Engineer: The target is a Curtobacterium hydrolase: MLDLFGLRVPPHRSDELWGDSAFEHPPVAGVKNLDLVLFNETDHAWGAHVALMVPTGLLHLSAEVGRPTLWQWSDFSLRTRYRTVIGAVRIVR

The starting minibinder is: SEELERALDEFEDAIRELIRAVRDIRDGDERNDDSRLVKAFRRVLDRFERRARSTDNPEIRRRLAALIVFVQSMLDSLEDYVDSS

Predicted complex (target, then binder):
């Protein structure tokens, strides 16, 4: 059974990810490729939306598009759901 | 440590595979493109999960756990979308 190996069960939530002091939290101005960036309507990390910074934009699952897609920062700031950048979490490098 | 640095290179390479798959879909817009995305995300997820189970390094495991959350949530939603289409 695939879920016996944890394949379908996420080990962390965005709130737990943000609260993990073991990770560096660079300022938005210092975001590098492969940082995770958290967005929300408010400044709360609970329920925050997560995107991955890459050279050509932010890779994320867009409920609006219905699949993984690459957006620019302006695509997020145009929507109320994503108007607050909570911050970044450096997982790689 | 050198072990961590090598692991980070591996993670970067795997993420580049996902980025390429997403770019190909955006540019191509073919009916089988969702199947290719599922395969790419599944492949990377499987690789991360195997690496997380096999490593004794807690820093590597912690970073993999965060990446697995990201990739798993995208894969789950993508599979639901494909199945409902």

Analyst: All structures and binding changes here are computed, and none is confirmed by measurement.

Engineer: Do R42->E and L78->M hurt the starting binder's predicted binding?

Analyst: No, it is essentially unchanged. Position 42, in the binder's helix 2, has no stable target contact with either charge. In helix 3, methionine rests on target P68 as leucine did. The starting design remains the incumbent.

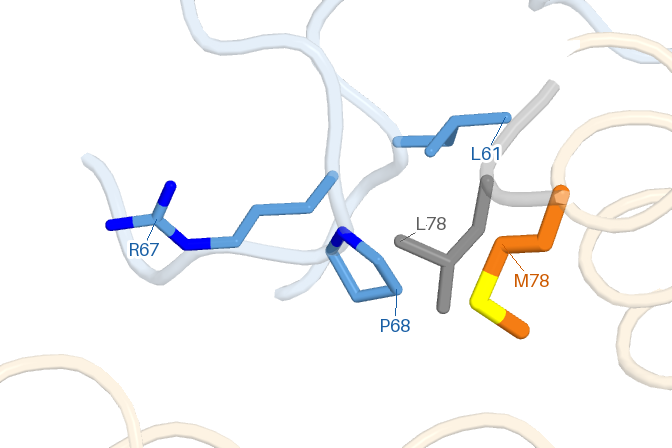
L78->M near target L61, R67 and P68, with the old side chain gray, the new one orange and the target blue. Throughout, dashed lines are the polar contacts of just the one model drawn; the text follows the consensus of the predictions, so the two can differ.

Engineer: What's the predicted outcome of A66->V with S77->G, both in helix 3?

Analyst: A large improvement, making this the incumbent. Alanine met target I91, while the bulkier valine also reaches L17 and F23. Glycine gives up serine's packing on target L61, only grazing it and G66. Fuller hydrophobic packing at 66 is a plausible cause, but neither substitution is tested alone.

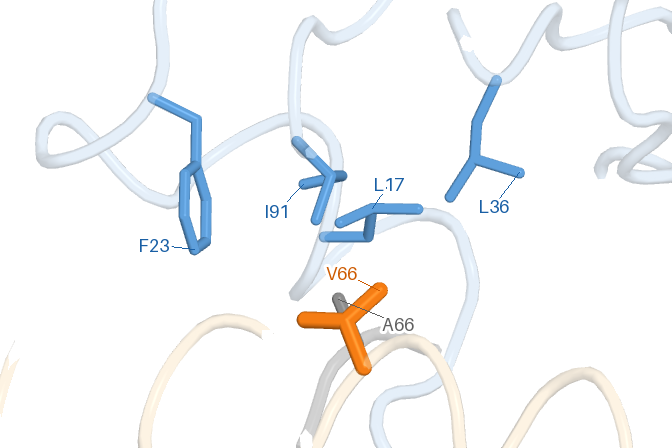
A66->V with target L17, F23, L36 and I91.

Engineer: If we swap in E12->D, does the modelled binder hold on any differently?

Analyst: Yes, it loses much of its hold. In helix 1, glutamate lies against target L34 and forms a salt bridge with R93. Aspartate keeps the charge but is a carbon shorter, apparently too short: the bridge goes and L34 is scarcely reached.

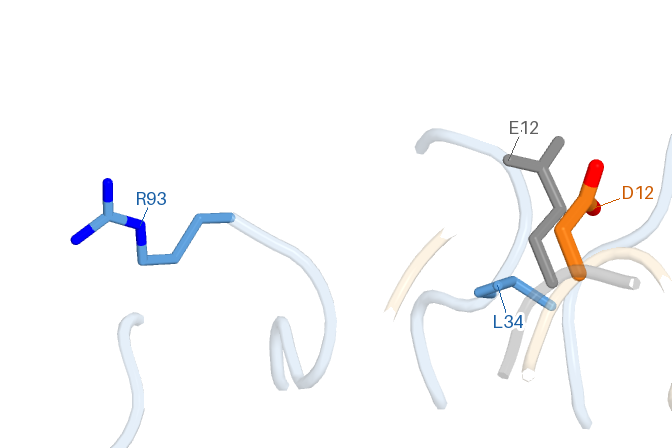
E12->D with target L34 and R93.

Engineer: Up, down, or flat: predicted binding after M74->L?

Analyst: Flat, so M74 stays. Both helix 3 side chains cover target L59, H60, L61 and P68. The binder shifts, gaining some contacts elsewhere and losing others, with no net benefit.

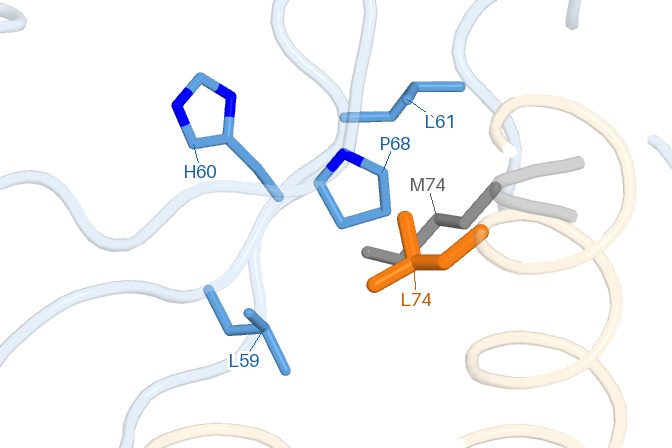
M74->L with target L59, H60, L61 and P68.

Engineer: Is the mutant with E12->R and F70->Y predicted to bind worse than the incumbent?

Analyst: Yes, far worse. Arginine keeps target L34 and adds V92, but replaces the R93 salt bridge with a backbone hydrogen bond. In helix 3, F70 sits among target L36, V50, A51 and L52; tyrosine loses A51 and hydrogen-bonds to the backbone of L52 and L59. The charge reversal or a hydroxyl in that greasy patch could be responsible.

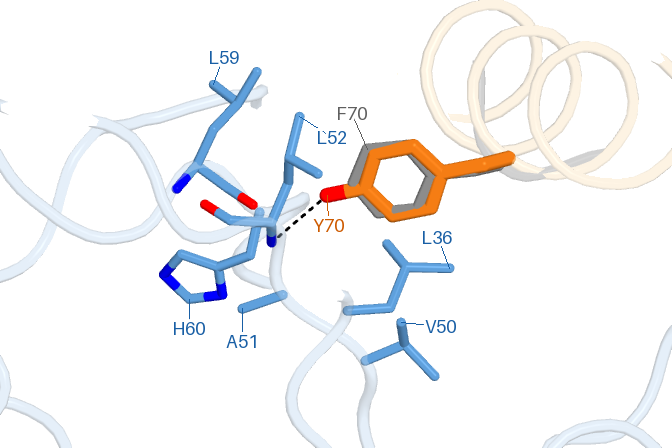
F70->Y with target L36, V50, A51, L52, L59 and H60.

Engineer: Does L8->R, in helix 1, hurt predicted binding?

Analyst: No, it helps, and this becomes the incumbent. Arginine keeps leucine's packing on target V92 and adds hydrogen bonds to the backbone of N33 and V92. These seem to outweigh the like charges now close together: binder R8 by target K32, and binder R63 by target R93.

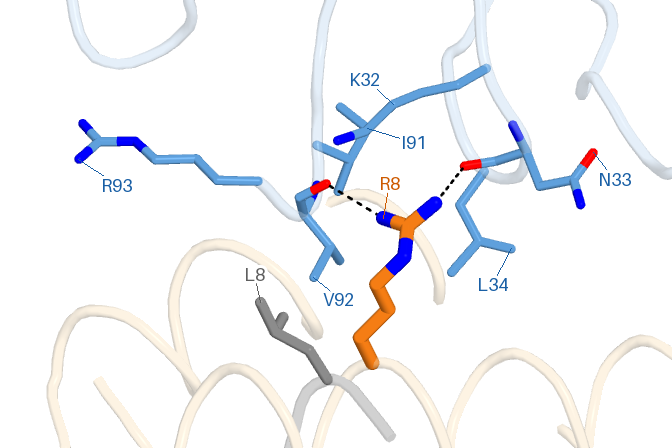
L8->R with target K32, N33, V92 and R93.

Engineer: What's the computed outcome of F41->M with G77->T?

Analyst: A large reduction. In helix 2, methionine meets target P68 as phenylalanine did, while threonine presses on L61, which glycine only brushed. Helix 1 contacts also rearrange. Losing the ring or crowding position 77 might cost binding, but the contacts don't settle it.

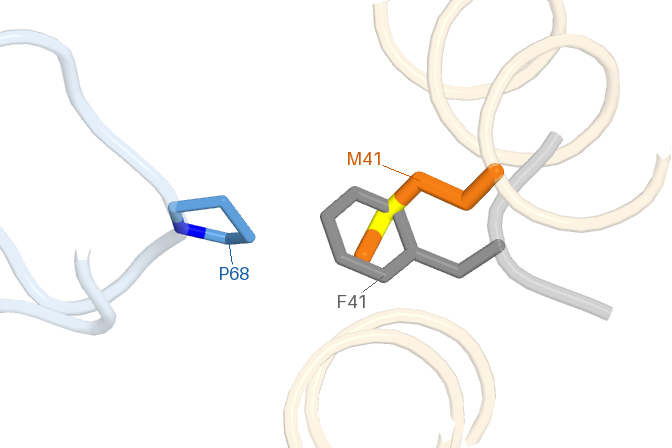
F41->M with target P68.

Engineer: If we swap in F11->Y and E12->D, does the predicted hold change?

Analyst: Yes, it weakens greatly. In helix 1, tyrosine adds target L34 to phenylalanine's V92 contact, while aspartate again nearly loses L34. E12->D was very costly alone, so tyrosine can't be judged. This incumbent's E12 shows no salt bridge, suggesting its reach matters too.

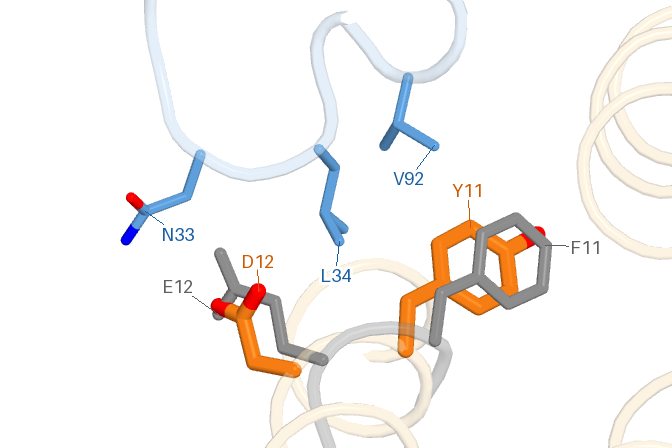
F11->Y and E12->D with target N33, L34 and V92.

Engineer: Up, down, or flat: predicted binding after A65->G?

Analyst: Flat. This helix 3 alanine touches target L7, whereas glycine only skims P10. The methyl group seems to contribute little, though the incumbent keeps it.

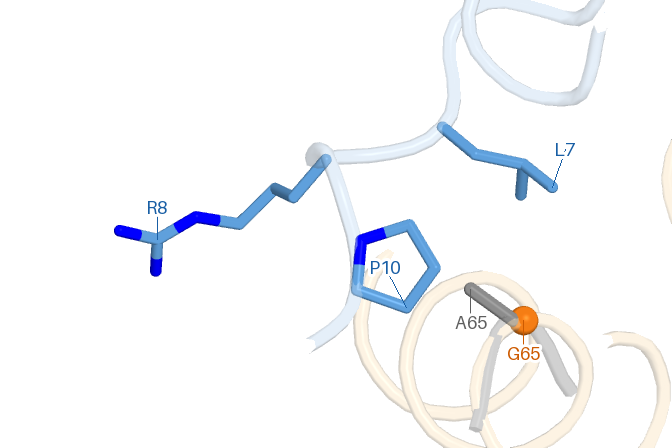
A65->G with target L7, R8 and P10.

Engineer: Is the mutant with I19->T and A52->N expected to bind worse?

Analyst: No, it is equivalent, and isn't kept. In helix 1, isoleucine packs against target V54, L59 and L70; the smaller, polar threonine only grazes V54, T56 and L59. In helix 2, position 52 loses a faint contact with target L7. Binder V22 now meets target L59, perhaps compensating.

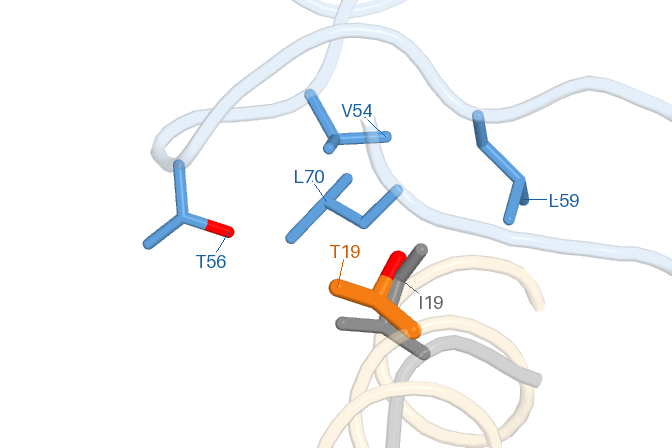
I19->T with target V54, T56, L59 and L70.

Engineer: Does M74->Q hurt predicted binding?

Analyst: No, it is essentially unchanged. Glutamine keeps target H60 and L61, loses L59 and P68, and hydrogen-bonds to the L61 backbone. That bond may offset the lost packing.

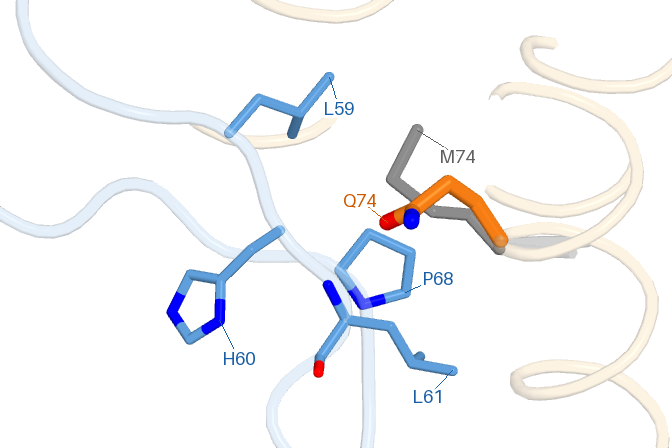
M74->Q with target L59, H60, L61 and P68.

Engineer: What's the predicted outcome of M74->N?

Analyst: No meaningful shift, so methionine stays. The shorter amide also bonds to the backbone of target L61 and touches L61 and P68, leaving L59 and H60. This site appears to accept polar and nonpolar side chains alike.

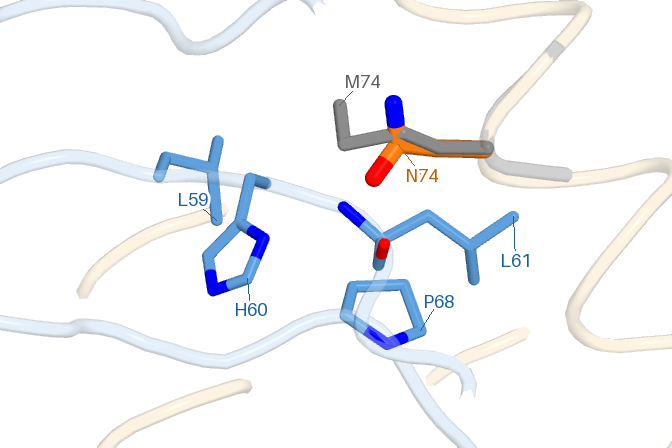
M74->N with target L59, H60, L61 and P68.

Engineer: If we swap in R8->Q and V69->F, does the modelled hold change?

Analyst: Yes, it loses hold. Glutamine still meets target V92 but lacks arginine's backbone hydrogen bonds. In helix 3, position 69 moves from target L2 to H12 as it gains a ring. Losing those bonds fits the earlier gain from L8->R, though phenylalanine may share the blame.

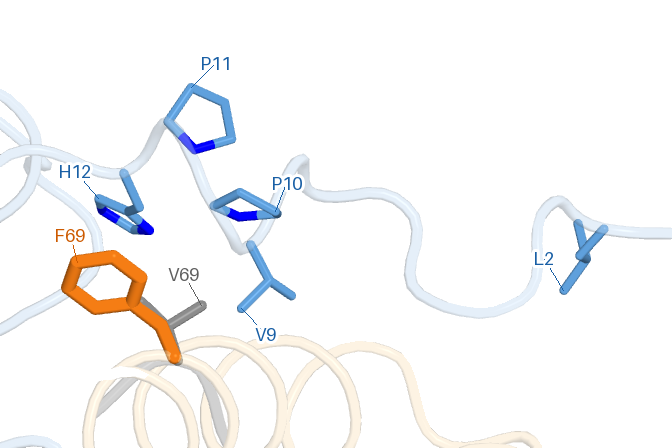
V69->F with target L2, V9, P10, P11 and H12.

Engineer: Up, down, or flat: predicted binding after R53->L?

Analyst: Flat, and R53 stays. Both side chains lean on target F5 from helix 2, so a stretch of hydrocarbon seems sufficient, with or without charge.

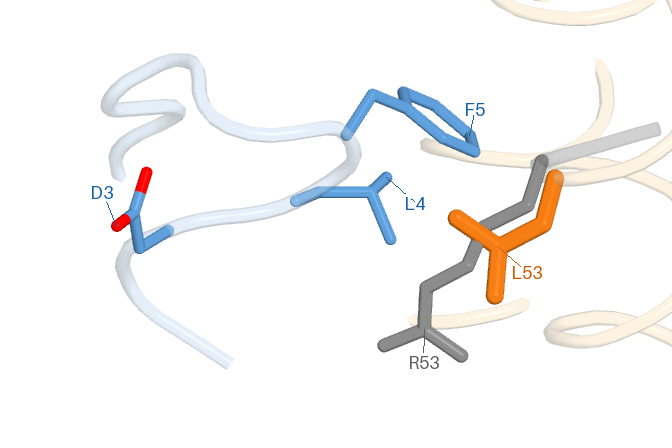
R53->L with target D3, L4 and F5.

Engineer: Is the mutant with L18->I and R63->A predicted to bind worse?

Analyst: No, it is better, and becomes the incumbent. In helix 1, isoleucine settles against target L59, which leucine hardly reached. In helix 3, alanine keeps target I91 but gives up F23 and a hydrogen bond to the I91 backbone. It also removes a positive charge beside target R93, whose backbone now bonds to binder R8. Better packing, less repulsion or both could explain the gain.

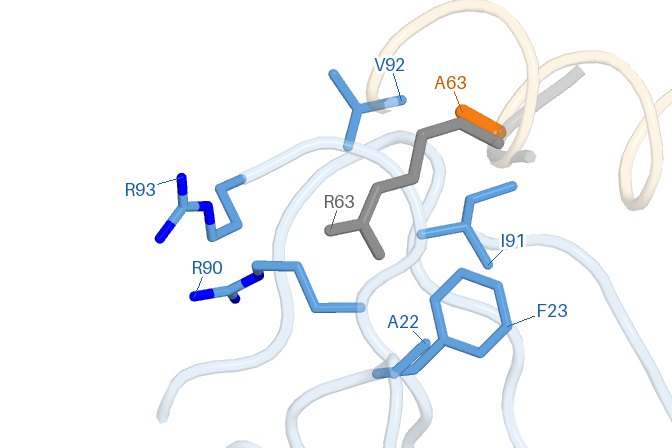
R63->A with target F23, I91 and R93.

Engineer: Do F11->Q and L67->V hurt predicted binding?

Analyst: Yes, badly. Phenylalanine covers target L34 and V92, which the polar glutamine only brushes. In helix 3, leucine reaches target I91, while the shorter valine has no lasting contact. Both thin the hydrophobic packing, the likely cause, though their shares are unknown.

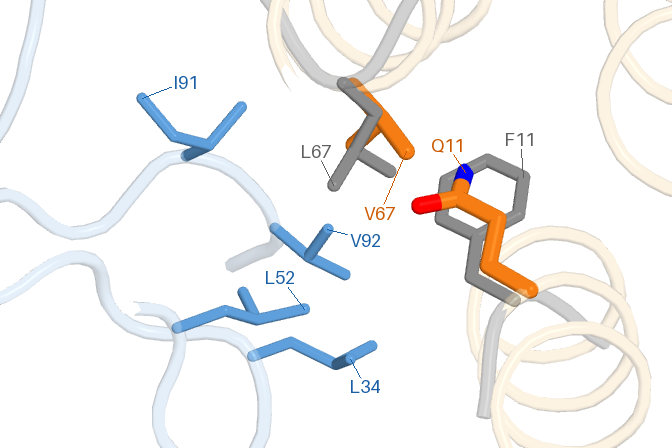
F11->Q and L67->V with target L34, L52, I91 and V92.

Engineer: What's the computed outcome of R23->E with M74->N?

Analyst: No meaningful shift, so neither is kept. In helix 1, glutamate retains arginine's contact with target L70 and adds a hydrogen bond to T56. Asparagine again trades some packing for a bond to the target's L61 backbone.

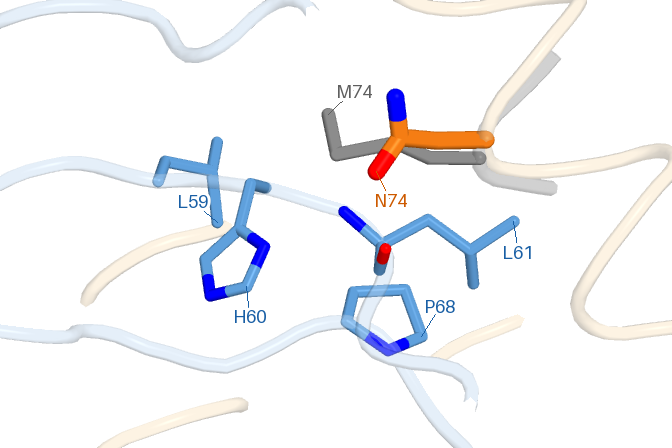
M74->N with target L59, H60, L61 and P68.

Engineer: If we swap in R62->G and M74->R, does the predicted hold change?

Analyst: Not really; it is the same as before. In helix 3, glycine loses arginine's contact with target F23, and R74 meets L61 instead of L59, H60 and P68. New contacts, binder V69 on target H12 and binder Y81 on target L61, may compensate.

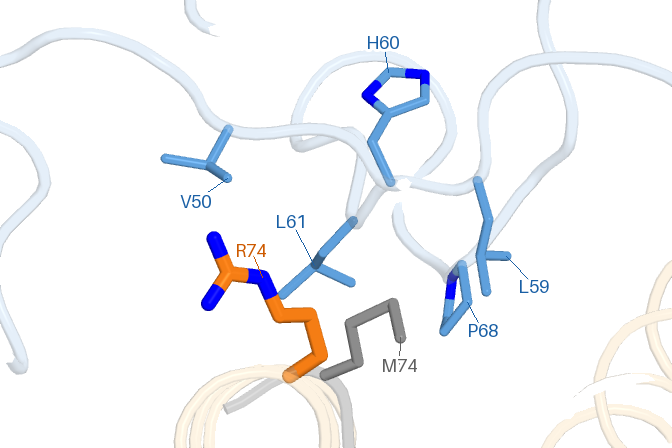
M74->R with target V50, L59, H60, L61 and P68.

Engineer: Which design comes out best overall?

Analyst: The incumbent carrying L8->R, L18->I, R63->A, A66->V and S77->G, predicted to bind far better than the start: SEELERARDEFEDAIREIIRAVRDIRDGDERNDDSRLVKAFRRVLDRFERRARSTDNPEIRRALAVLIVFVQSMLDGLEDYVDSS

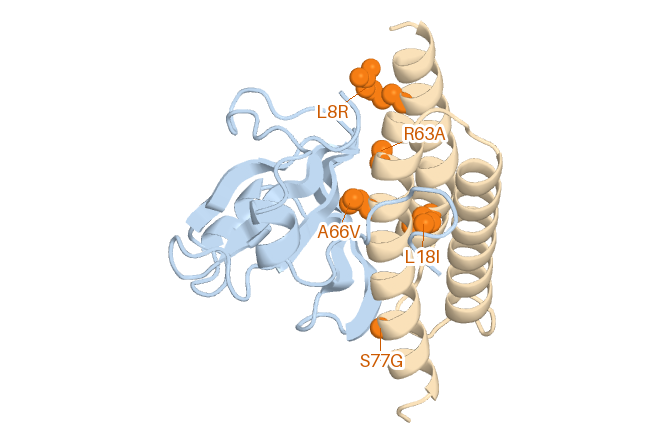
The final complex, with the target pale blue, the binder pale orange and side chains that differ from the start as orange spheres.

Engineer: What does this target want from a binder?

Analyst: The predictions favor hydrophobic packing from helices 1 and 3: binder F11 on target L34 and V92, I18 on L59, V66 on F23 and I91, L67 on I91, and F70 among L36, V50, A51 and L52. They also favor small residues at binder positions 63 and 77, and F41 against target P68. All that evidence comes from paired substitutions.

Single substitutions support arginine at binder position 8, bonding to the target backbone, and glutamate at 12, long enough to reach target L34. Binder positions 53, 65 and especially 74 tolerate change, without predicted gain.

The clearest thing to avoid is shortening binder E12 to aspartate. Less certainly, the predictions disfavor positive side chains close to target R93, a hydroxyl on the ring at binder position 70, and smaller side chains at 11 and 67.